Mutating a minibinder against a ferroxidase

The target was a ferroxidase from Bursaphelenchus okinawaensis: MITTALRISKLLPRGRVYQFVQRAFSANLDEVKFQDLSDNEFDRISEETLQGLCEYFDELPEKVSTSSDYDVSYSMGVLTVALGQPGTYVINKQSPNKQIWLSSPVSGPQRYDYVTNHKWFYKRLGLSLHELLEKEMSQIFGQETLNLKKLEEKSS

The starting design was a 64-residue minibinder: EEKEEALEELEKAFEKYNGPAFKEFFKGFLENLEGIEDEEVREAWIEEQLEMLAELLEALKEEQ

Predicted structure:
């Protein structure tokens, strides 16, 4: 089991074992309870999530150097974060599935299910939406103190 | 040929489900896909997008 995982990790170019190891240990995520939300609960919670992310990205140029092409827009349940050369993130509500979808220029399309306490999880990676975004923003901007994950905790 | 068929399925599903949120998401997906040169990565992204669409379409059928 472990030997096979190590062999696969060696075949991945630039592939650190990190994401593969997280997949290999995803058995802990089988115990995560995803909540069945009513339509109204989903609309409220997902709107709070997207508005919070929109505010975060609106303020990001005050903390890091961004491209002149940097642009953030939120309309009709769709948050678009254009970073310029790194690409564009699209984050939106999908009400029929009660999911938040992410199109990442780094890691591709992803679907997130609600757990609790403003956390949205993607089963395949074992990461929350905010953890994934913080990881990728840190890589793009070369800084590790972007504090995006703290949005999940919400200060009272 | 398999790659072309998968993209045609995506486009066909897009035509059936043409809501504003999905339209912007799919446009972003296609733009991001254009930037990926690794064929294995491109195929994996297309496959995941297809799975996401299939799940969405199943949910829409239950609403009817």
């Amino acid at each position: 089991m472990i030997t096979t995982a190590l062999r696969i990790s060696k075949l991945l170019p630039r592939g650190r074992v990190y994401q593969f190891v997280q997949r290999a240990f995803s058995a802990n995520l089988d115990e995560v309870k995803f909540q069945d939300l009513s339509d109204n609960e989903f609309d409220r919670i997902s709107e709070e999530t997207l508005q919070g992310l929109c505010e975060y990205f609106d303020e990001l140029p005050e903390k890091v150097s961004t491209s002149s092409d940097y642009d953030v827009s939120y309309s009709m349940g769709v948050l678009t974060v254009a970073l310029g050369q790194p690409g564009t993130y699209v984050i939106n509500k999908q009400s029929p599935n009660k999911q938040i979808w992410l199109s990442s220029p780094v890691s591709g399309p992803q679907r997130y299910d609600y757990v609790t306490n403003h956390k949205w999880f993607y089963k395949r990676l074992g990461l929350s939406l905010h953890e994934l975004l913080e990881k990728e923003m840190s890589q793009i901007f070369g800084q590790e103190t972007l504090n995006l994950k703290k949005l999940e905790e919400k200060s009272s | 040929e398999e790659k072309e068929e998968a993209l045609e399925e995506l486009e066909k599903a897009f035509e059936k489900y043409n809501g504003p949120a999905f339209k912007e998401f799919f446009k972003g997906f296609l733009e991001n896909l254009e930037g990926i040169e690794d064929e294995e990565v491109r195929e994996a992204w297309i496959e995941e997008q297809l799975e996401m669409l299939a799940e969405l379409l199943e949910a829409l059928k239950e609403e009817q």

Nothing was measured at the bench; all structures and outcomes here were computed predictions.

The first variant carried E1M, G19D, A21N and A59T. In the binder, Glu1 and Gly19 lay in loops with no steady contacts, Ala21 on helix 2 made a backbone hydrogen bond to target Asn92, and Ala59 on helix 3 rested against target Asn97. In summary, the prediction was an improvement, and this became the template for further mutation. The binder shifted, its Asn21 adding hydrogen bonds to the target's Asn92, Gln94 and Met76 backbone, and its Thr59 bonding to target Asn97. Giving these polar groups partners probably helped, though no mutation was tested alone.

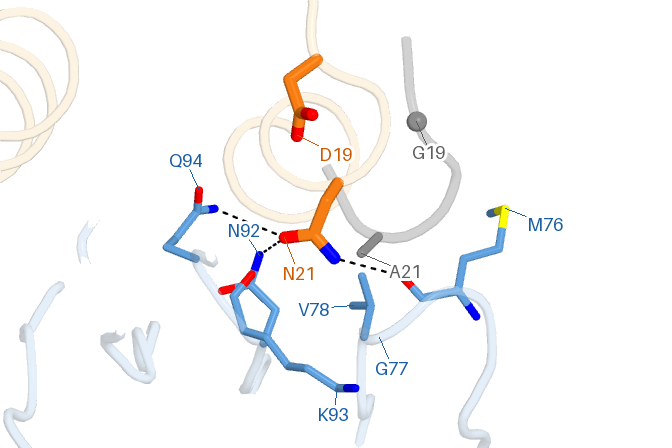
A21N and G19D with target Met76, Asn92 and Gln94; old side chains are gray, new ones orange and target residues blue. Only one of the repeated predictions is pictured each time, with dashes for its possible hydrogen bonds; the text goes by what most predictions agree on, which may be fewer bonds.

Next came Y17W, E24D and L56N. Binder Tyr17 had grazed target Gln94 and Pro96, Glu24 lay against target Val78, and Leu56 on helix 3 covered target Pro96, Asn97 and Trp101. With these mutations, the target was expected to find the binder a looser partner, so the template stood. Binder Trp17 met target Pro96, and Asn56 hydrogen-bonded to target Gln94 and Asn97, but an amide may have been a poor replacement for leucine beside proline and tryptophan rings.

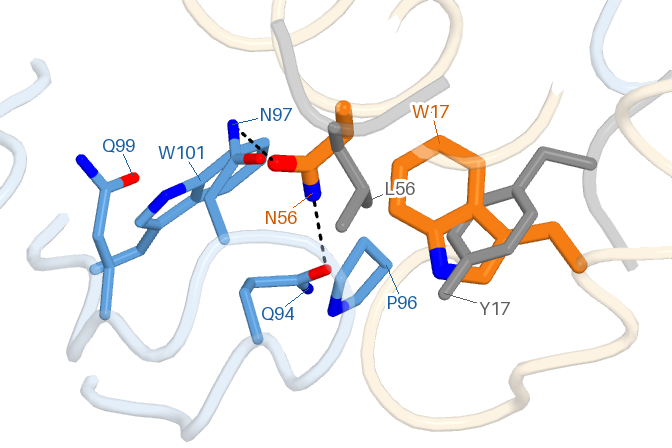
L56N and Y17W with target Gln94, Pro96, Asn97 and Trp101, the old binder overlaid on the new pose.

F14V and Y17L, at helix 1 positions with little or no target contact, were combined with E55D on helix 3, where the glutamate had bonded to target Gln99 and paired with Arg111. The computed result was a better binder, and all three were kept. In a shifted pose, binder Asp55 retained only the salt bridge, and neither helix 1 residue made steady contact. The contacts did not explain the gain.

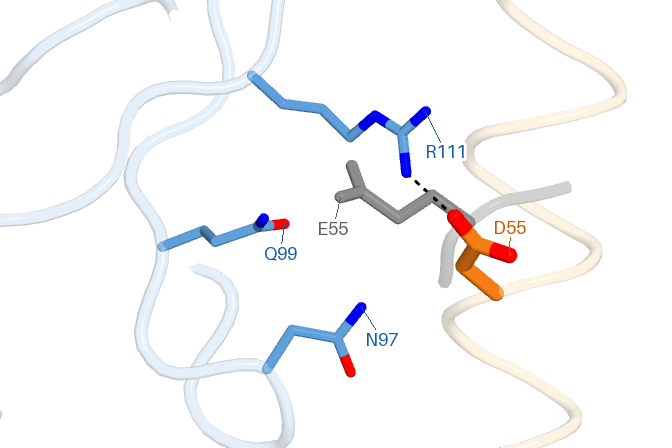
E55D with target Asn97, Gln99 and Arg111.

A6M and F25A followed. Binder Ala6 was off the interface, whereas Phe25 on helix 2 pressed against target Asn92, Trp101, Leu102 and Ser103. The pair amounted to a predicted improvement and joined the template. Binder Ala25 touched only target Asn92, and binder Asn21 traded several contacts for packing against target Met76. On helix 3, Gln49 now reached target Pro109 and Leu53 reached target Trp101. Removing the bulky ring may have let that helix settle closer.

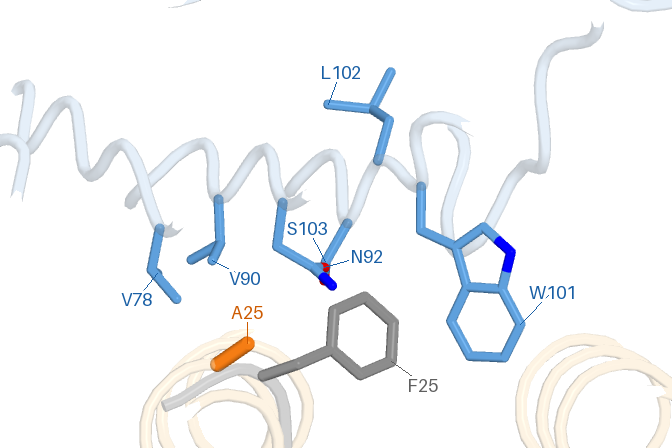
F25A with target Asn92, Trp101, Leu102 and Ser103.

F22H and L56F changed two residues that both leaned on target Trp101, the leucine also touching target Gln94, Pro96 and Asn97. Built into the template, they were predicted to make it a far looser partner and were dropped. No reliable pose emerged. Histidine may have been too polar for this patch, or phenylalanine the wrong shape.

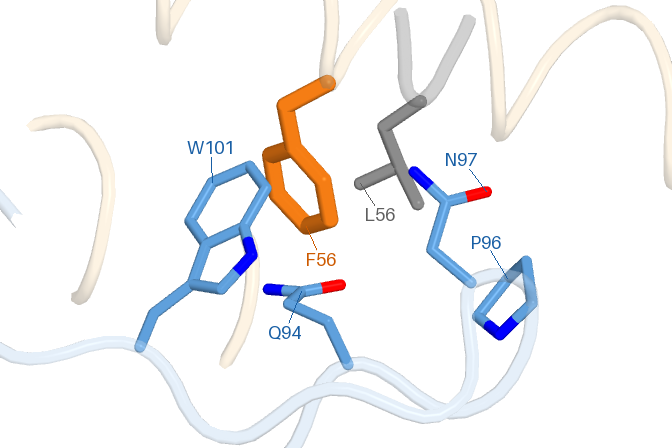
L56F placed on the earlier pose, with target Gln94, Pro96, Asn97 and Trp101.

L53A and L56K replaced the two helix 3 leucines lying against target Trp101. The modelled result was a far worse binder, which was set aside. Binder Ala53 scarcely reached the indole, while Lys56 kept much of the packing and hydrogen-bonded to target Gln94. That bond probably could not repay thinner hydrophobic cover and a charge beside nonpolar rings.

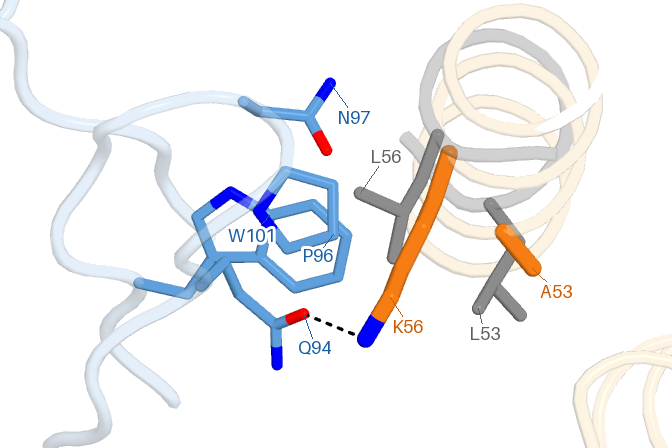
L56K and L53A with target Gln94, Pro96 and Trp101.

Another variant combined E2F, E5Y, I36G and L60W. The binder's two glutamates had no steady contacts, its loop residue Ile36 brushed target Pro105, and its Leu60 sat on target Pro96. Overall, this was a large predicted setback, and the template stayed. The binder docked differently, with Trp60 against target Met76. The indole may not have fitted the old site, or glycine may have loosened the loop.

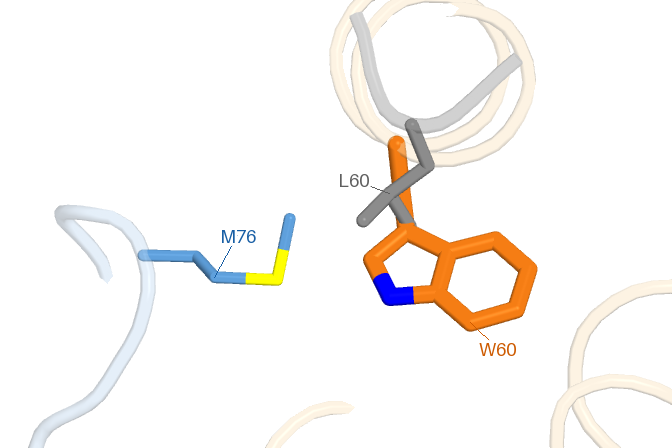
L60W with target Met76, the old binder overlaid on the new pose.

A25F, M52L, L56V and L57Y came together. Binder Ala25 had touched target Asn92, Met52 spanned target Trp101, Pro109, Gln110 and Arg111, Leu56 covered the patch around target Pro96, and Leu57 had no steady partner. The target was expected to hold this variant far more loosely, and it was discarded. It could not be placed with confidence. Branched or shorter replacements may have fitted poorly around target Trp101, with the restored phenylalanine adding crowding.

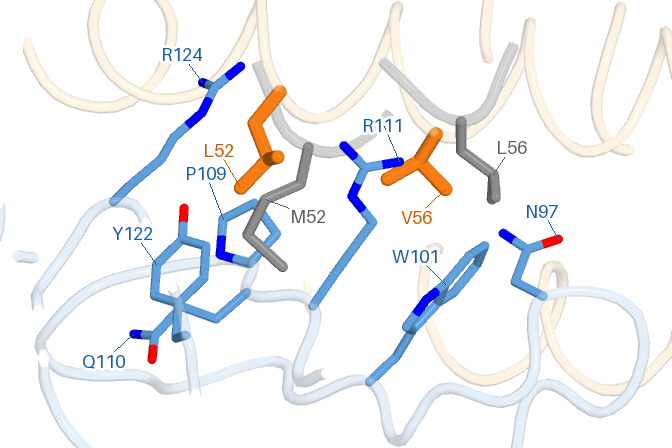
M52L and L56V with target Asn97, Trp101, Pro109 and Arg111.

M6I and E43K, both outside the interface, accompanied E48Y and D55E. Binder Glu48 had lain on target Pro109 and formed a salt bridge with Arg124, while binder Asp55 paired with target Arg111. The prediction was a much worse binder, and nothing was kept. With no dependable pose, the loss of the acid facing target Arg124 was only a plausible cause.

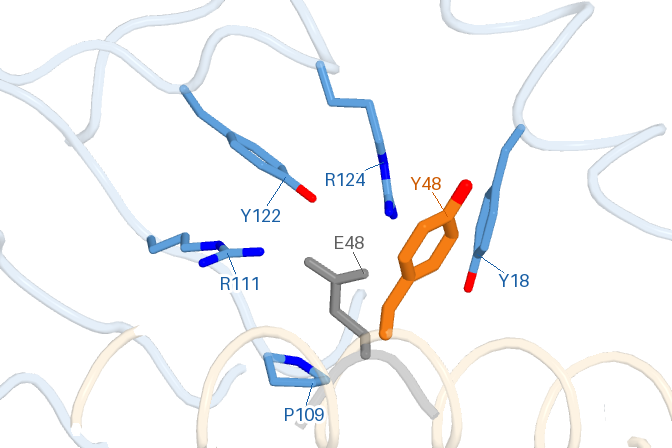
E48Y placed on the earlier pose, with target Pro109, Arg111, Tyr122 and Arg124.

In the variant with E9K, F22L, E43R and W45H, only the aromatic positions had made steady contacts: binder Phe22 with target Trp101, and binder Trp45 along target Pro105 to Pro109. In sum, a large setback was computed, leaving the template unchanged. In a different pose, binder His45 held only target Pro109, and Leu22 moved to target Val90. The smaller side chains probably could not cover the same surfaces.

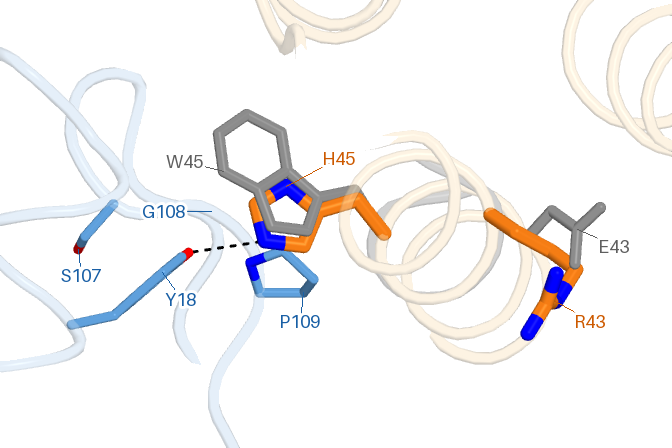
W45H and E43R with target Ser107, Gly108 and Pro109, the old binder overlaid on the new pose.

The following variant carried E24A, E43R and Q49F. Of these binder positions, only Gln49 had made steady contact, with target Pro109. With these mutations, the target was expected to find the binder a looser partner, and they were dropped. Binder Phe49 reached target Trp101 and Ala24 met target Val78, but the pose shifted, taking binder Leu53 off target Trp101 and Trp45 off target Pro105. The new packing seemingly displaced more useful contacts.

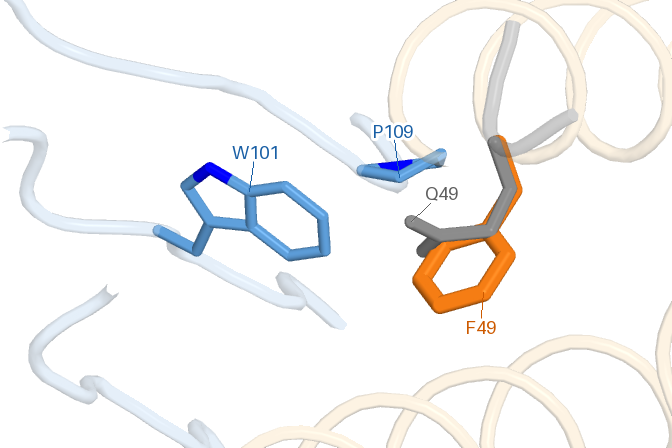
Q49F with target Trp101 and Pro109, the old binder overlaid on the new pose.

E2I, F22L, N32Y and E51D were tried next. Binder Asn32 had hydrogen-bonded to the target's Thr88 backbone and Ser103 while touching Pro105. Binder Phe22 met target Trp101, Glu51 grazed target Arg111, and Glu2 had no steady contact. The computed result was a far worse binder, which was not retained. The binder docked differently, with Tyr32 on target Pro105 and Val106, and Leu22 on target Thr80 and Val90. Helix 2 may have lost both a polar and an aromatic anchor.

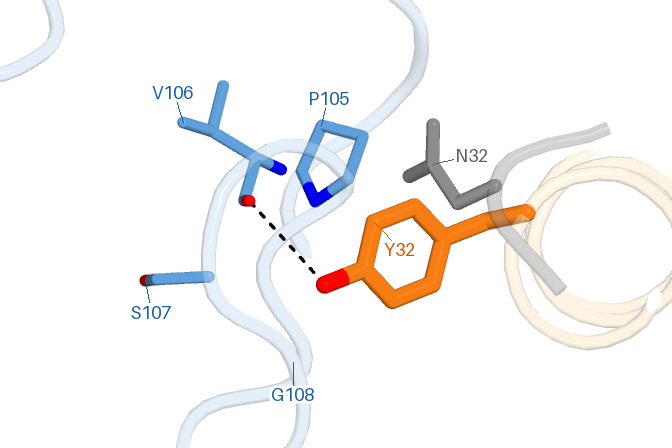
N32Y with target Pro105 and Val106, the old binder overlaid on the new pose.

D19A and I36Y, at loop positions that only brushed the target, came with N21E and M52S. Binder Asn21 had bonded to the target's Met76 backbone, and Met52 stretched from target Trp101 to Arg111. Together they were a large predicted setback and were discarded. No trustworthy pose was found, but serine would be expected to leave a gap where methionine had packed.

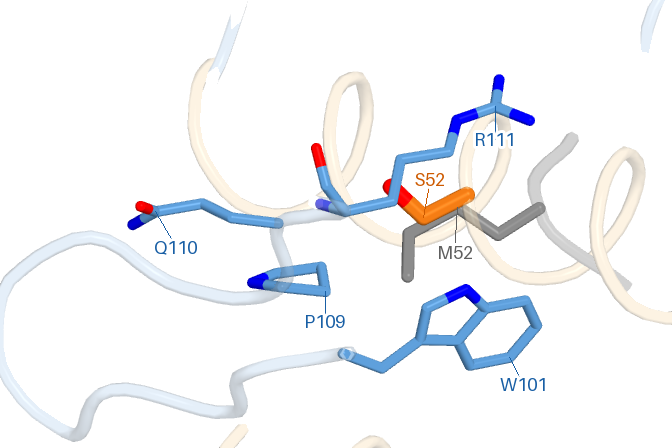
M52S placed on the earlier pose, with target Trp101, Pro109, Gln110 and Arg111.

E48R and L56K changed the glutamate paired with target Arg124 and the leucine covering target Pro96 and Trp101. With both, the target was expected to find the binder a much looser partner, so the template stood. The pose was uncertain, though repulsion from the target's arginines and a charge on the nonpolar patch could each have contributed.

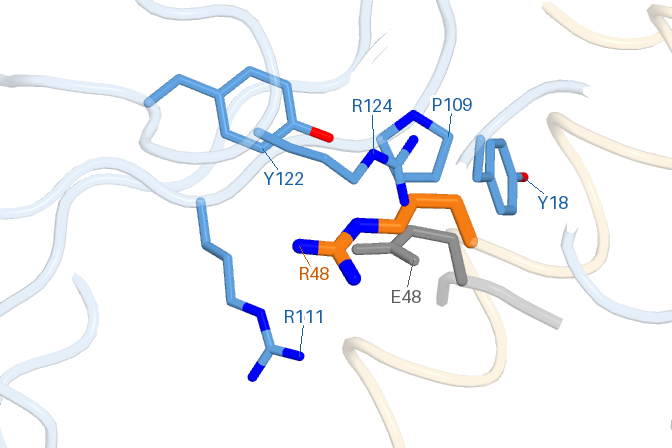
E48R placed on the earlier pose, with target Pro109, Arg111 and Arg124.

L56K was also paired with E58A, combining the same leucine with a glutamate that had no steady contact. The prediction was a far worse binder, and neither mutation was kept. Although the variant could not be placed reliably, lysine was the likelier cause, since every variant carrying it at this position had fared badly.

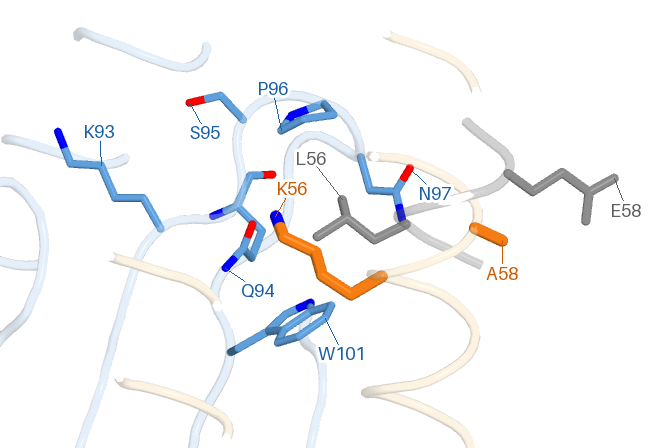
L56K and E58A placed on the earlier pose, with target Gln94, Pro96 and Trp101.

Q49F returned with K61E and E63Q. Binder Gln49 had rested on target Pro109, Lys61 had no steady partner, and Glu63 skimmed target Pro96. On balance, this was a modelled setback and was not carried forward. Binder Phe49 again reached target Trp101 as Leu53 lost it, suggesting that the two competed for the indole.

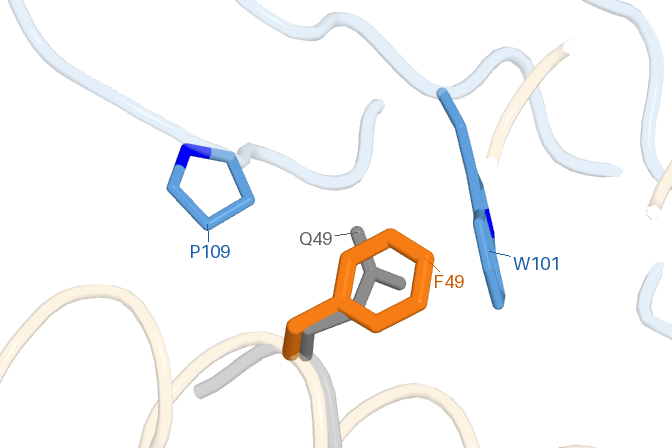
Q49F with target Trp101 and Pro109, the old binder overlaid on the new pose.

A44S, away from the interface, was combined with Q49E, at the glutamine touching target Pro109. Engineered into the template, they were predicted to make it a far looser partner and were rejected. Binder Glu49 added a hydrogen bond to target Ser103, but binder Asn21 left target Met76 and Phe22 left target Trp101. As with phenylalanine here, the shift in pose probably cost more than the new contact returned.

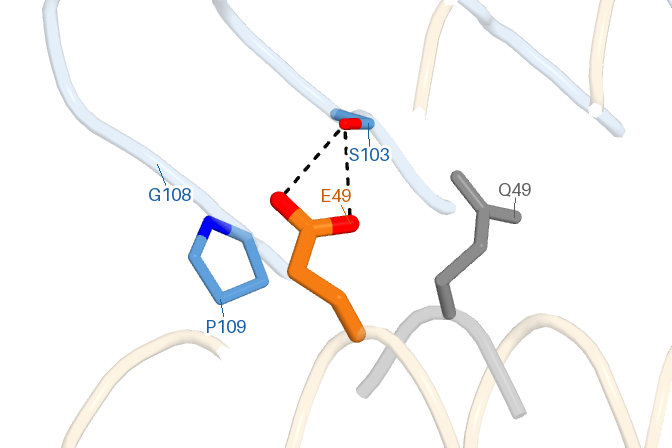
Q49E with target Ser103, Gly108 and Pro109, the old binder overlaid on the new pose.

The best design, predicted to be far better than the start and with a confidently modelled interface, carried E1M, A6M, F14V, Y17L, G19D, A21N, F25A, E55D and A59T: MEKEEMLEELEKAVEKLNDPNFKEAFKGFLENLEGIEDEEVREAWIEEQLEMLADLLETLKEEQ

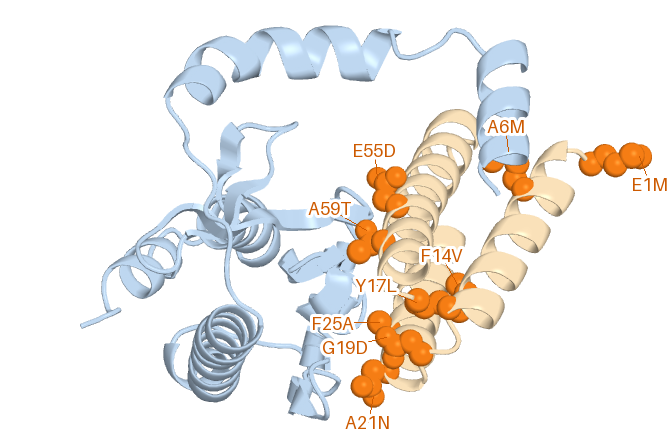
The final complex, with the target pale blue, the binder pale orange and side chains that differ from the start as orange spheres.

Because mutations always came in groups, preferences at single positions remained inferences. The predictions favored hydrophobic cover for target Trp101, Pro96 and the stretch from Pro105 to Pro109, supplied by the binder's aromatic Phe22, Phe29 and Trp45, flexible Met52, and Leu53, Leu56 and Leu60. A small residue at binder position 25 and a neutral glutamine at 49 seemed to let that surface seat. Around it, they favored acids at binder positions 48 and 55, facing target Arg124 and Arg111, and compact hydrogen-bonding side chains at 21, 32 and 59. They disfavored replacing binder Leu56, shrinking Phe22, Trp45 or Met52, removing the acid at 48, placing one at 49, and adding bulk at 25, 32, 49 or 60.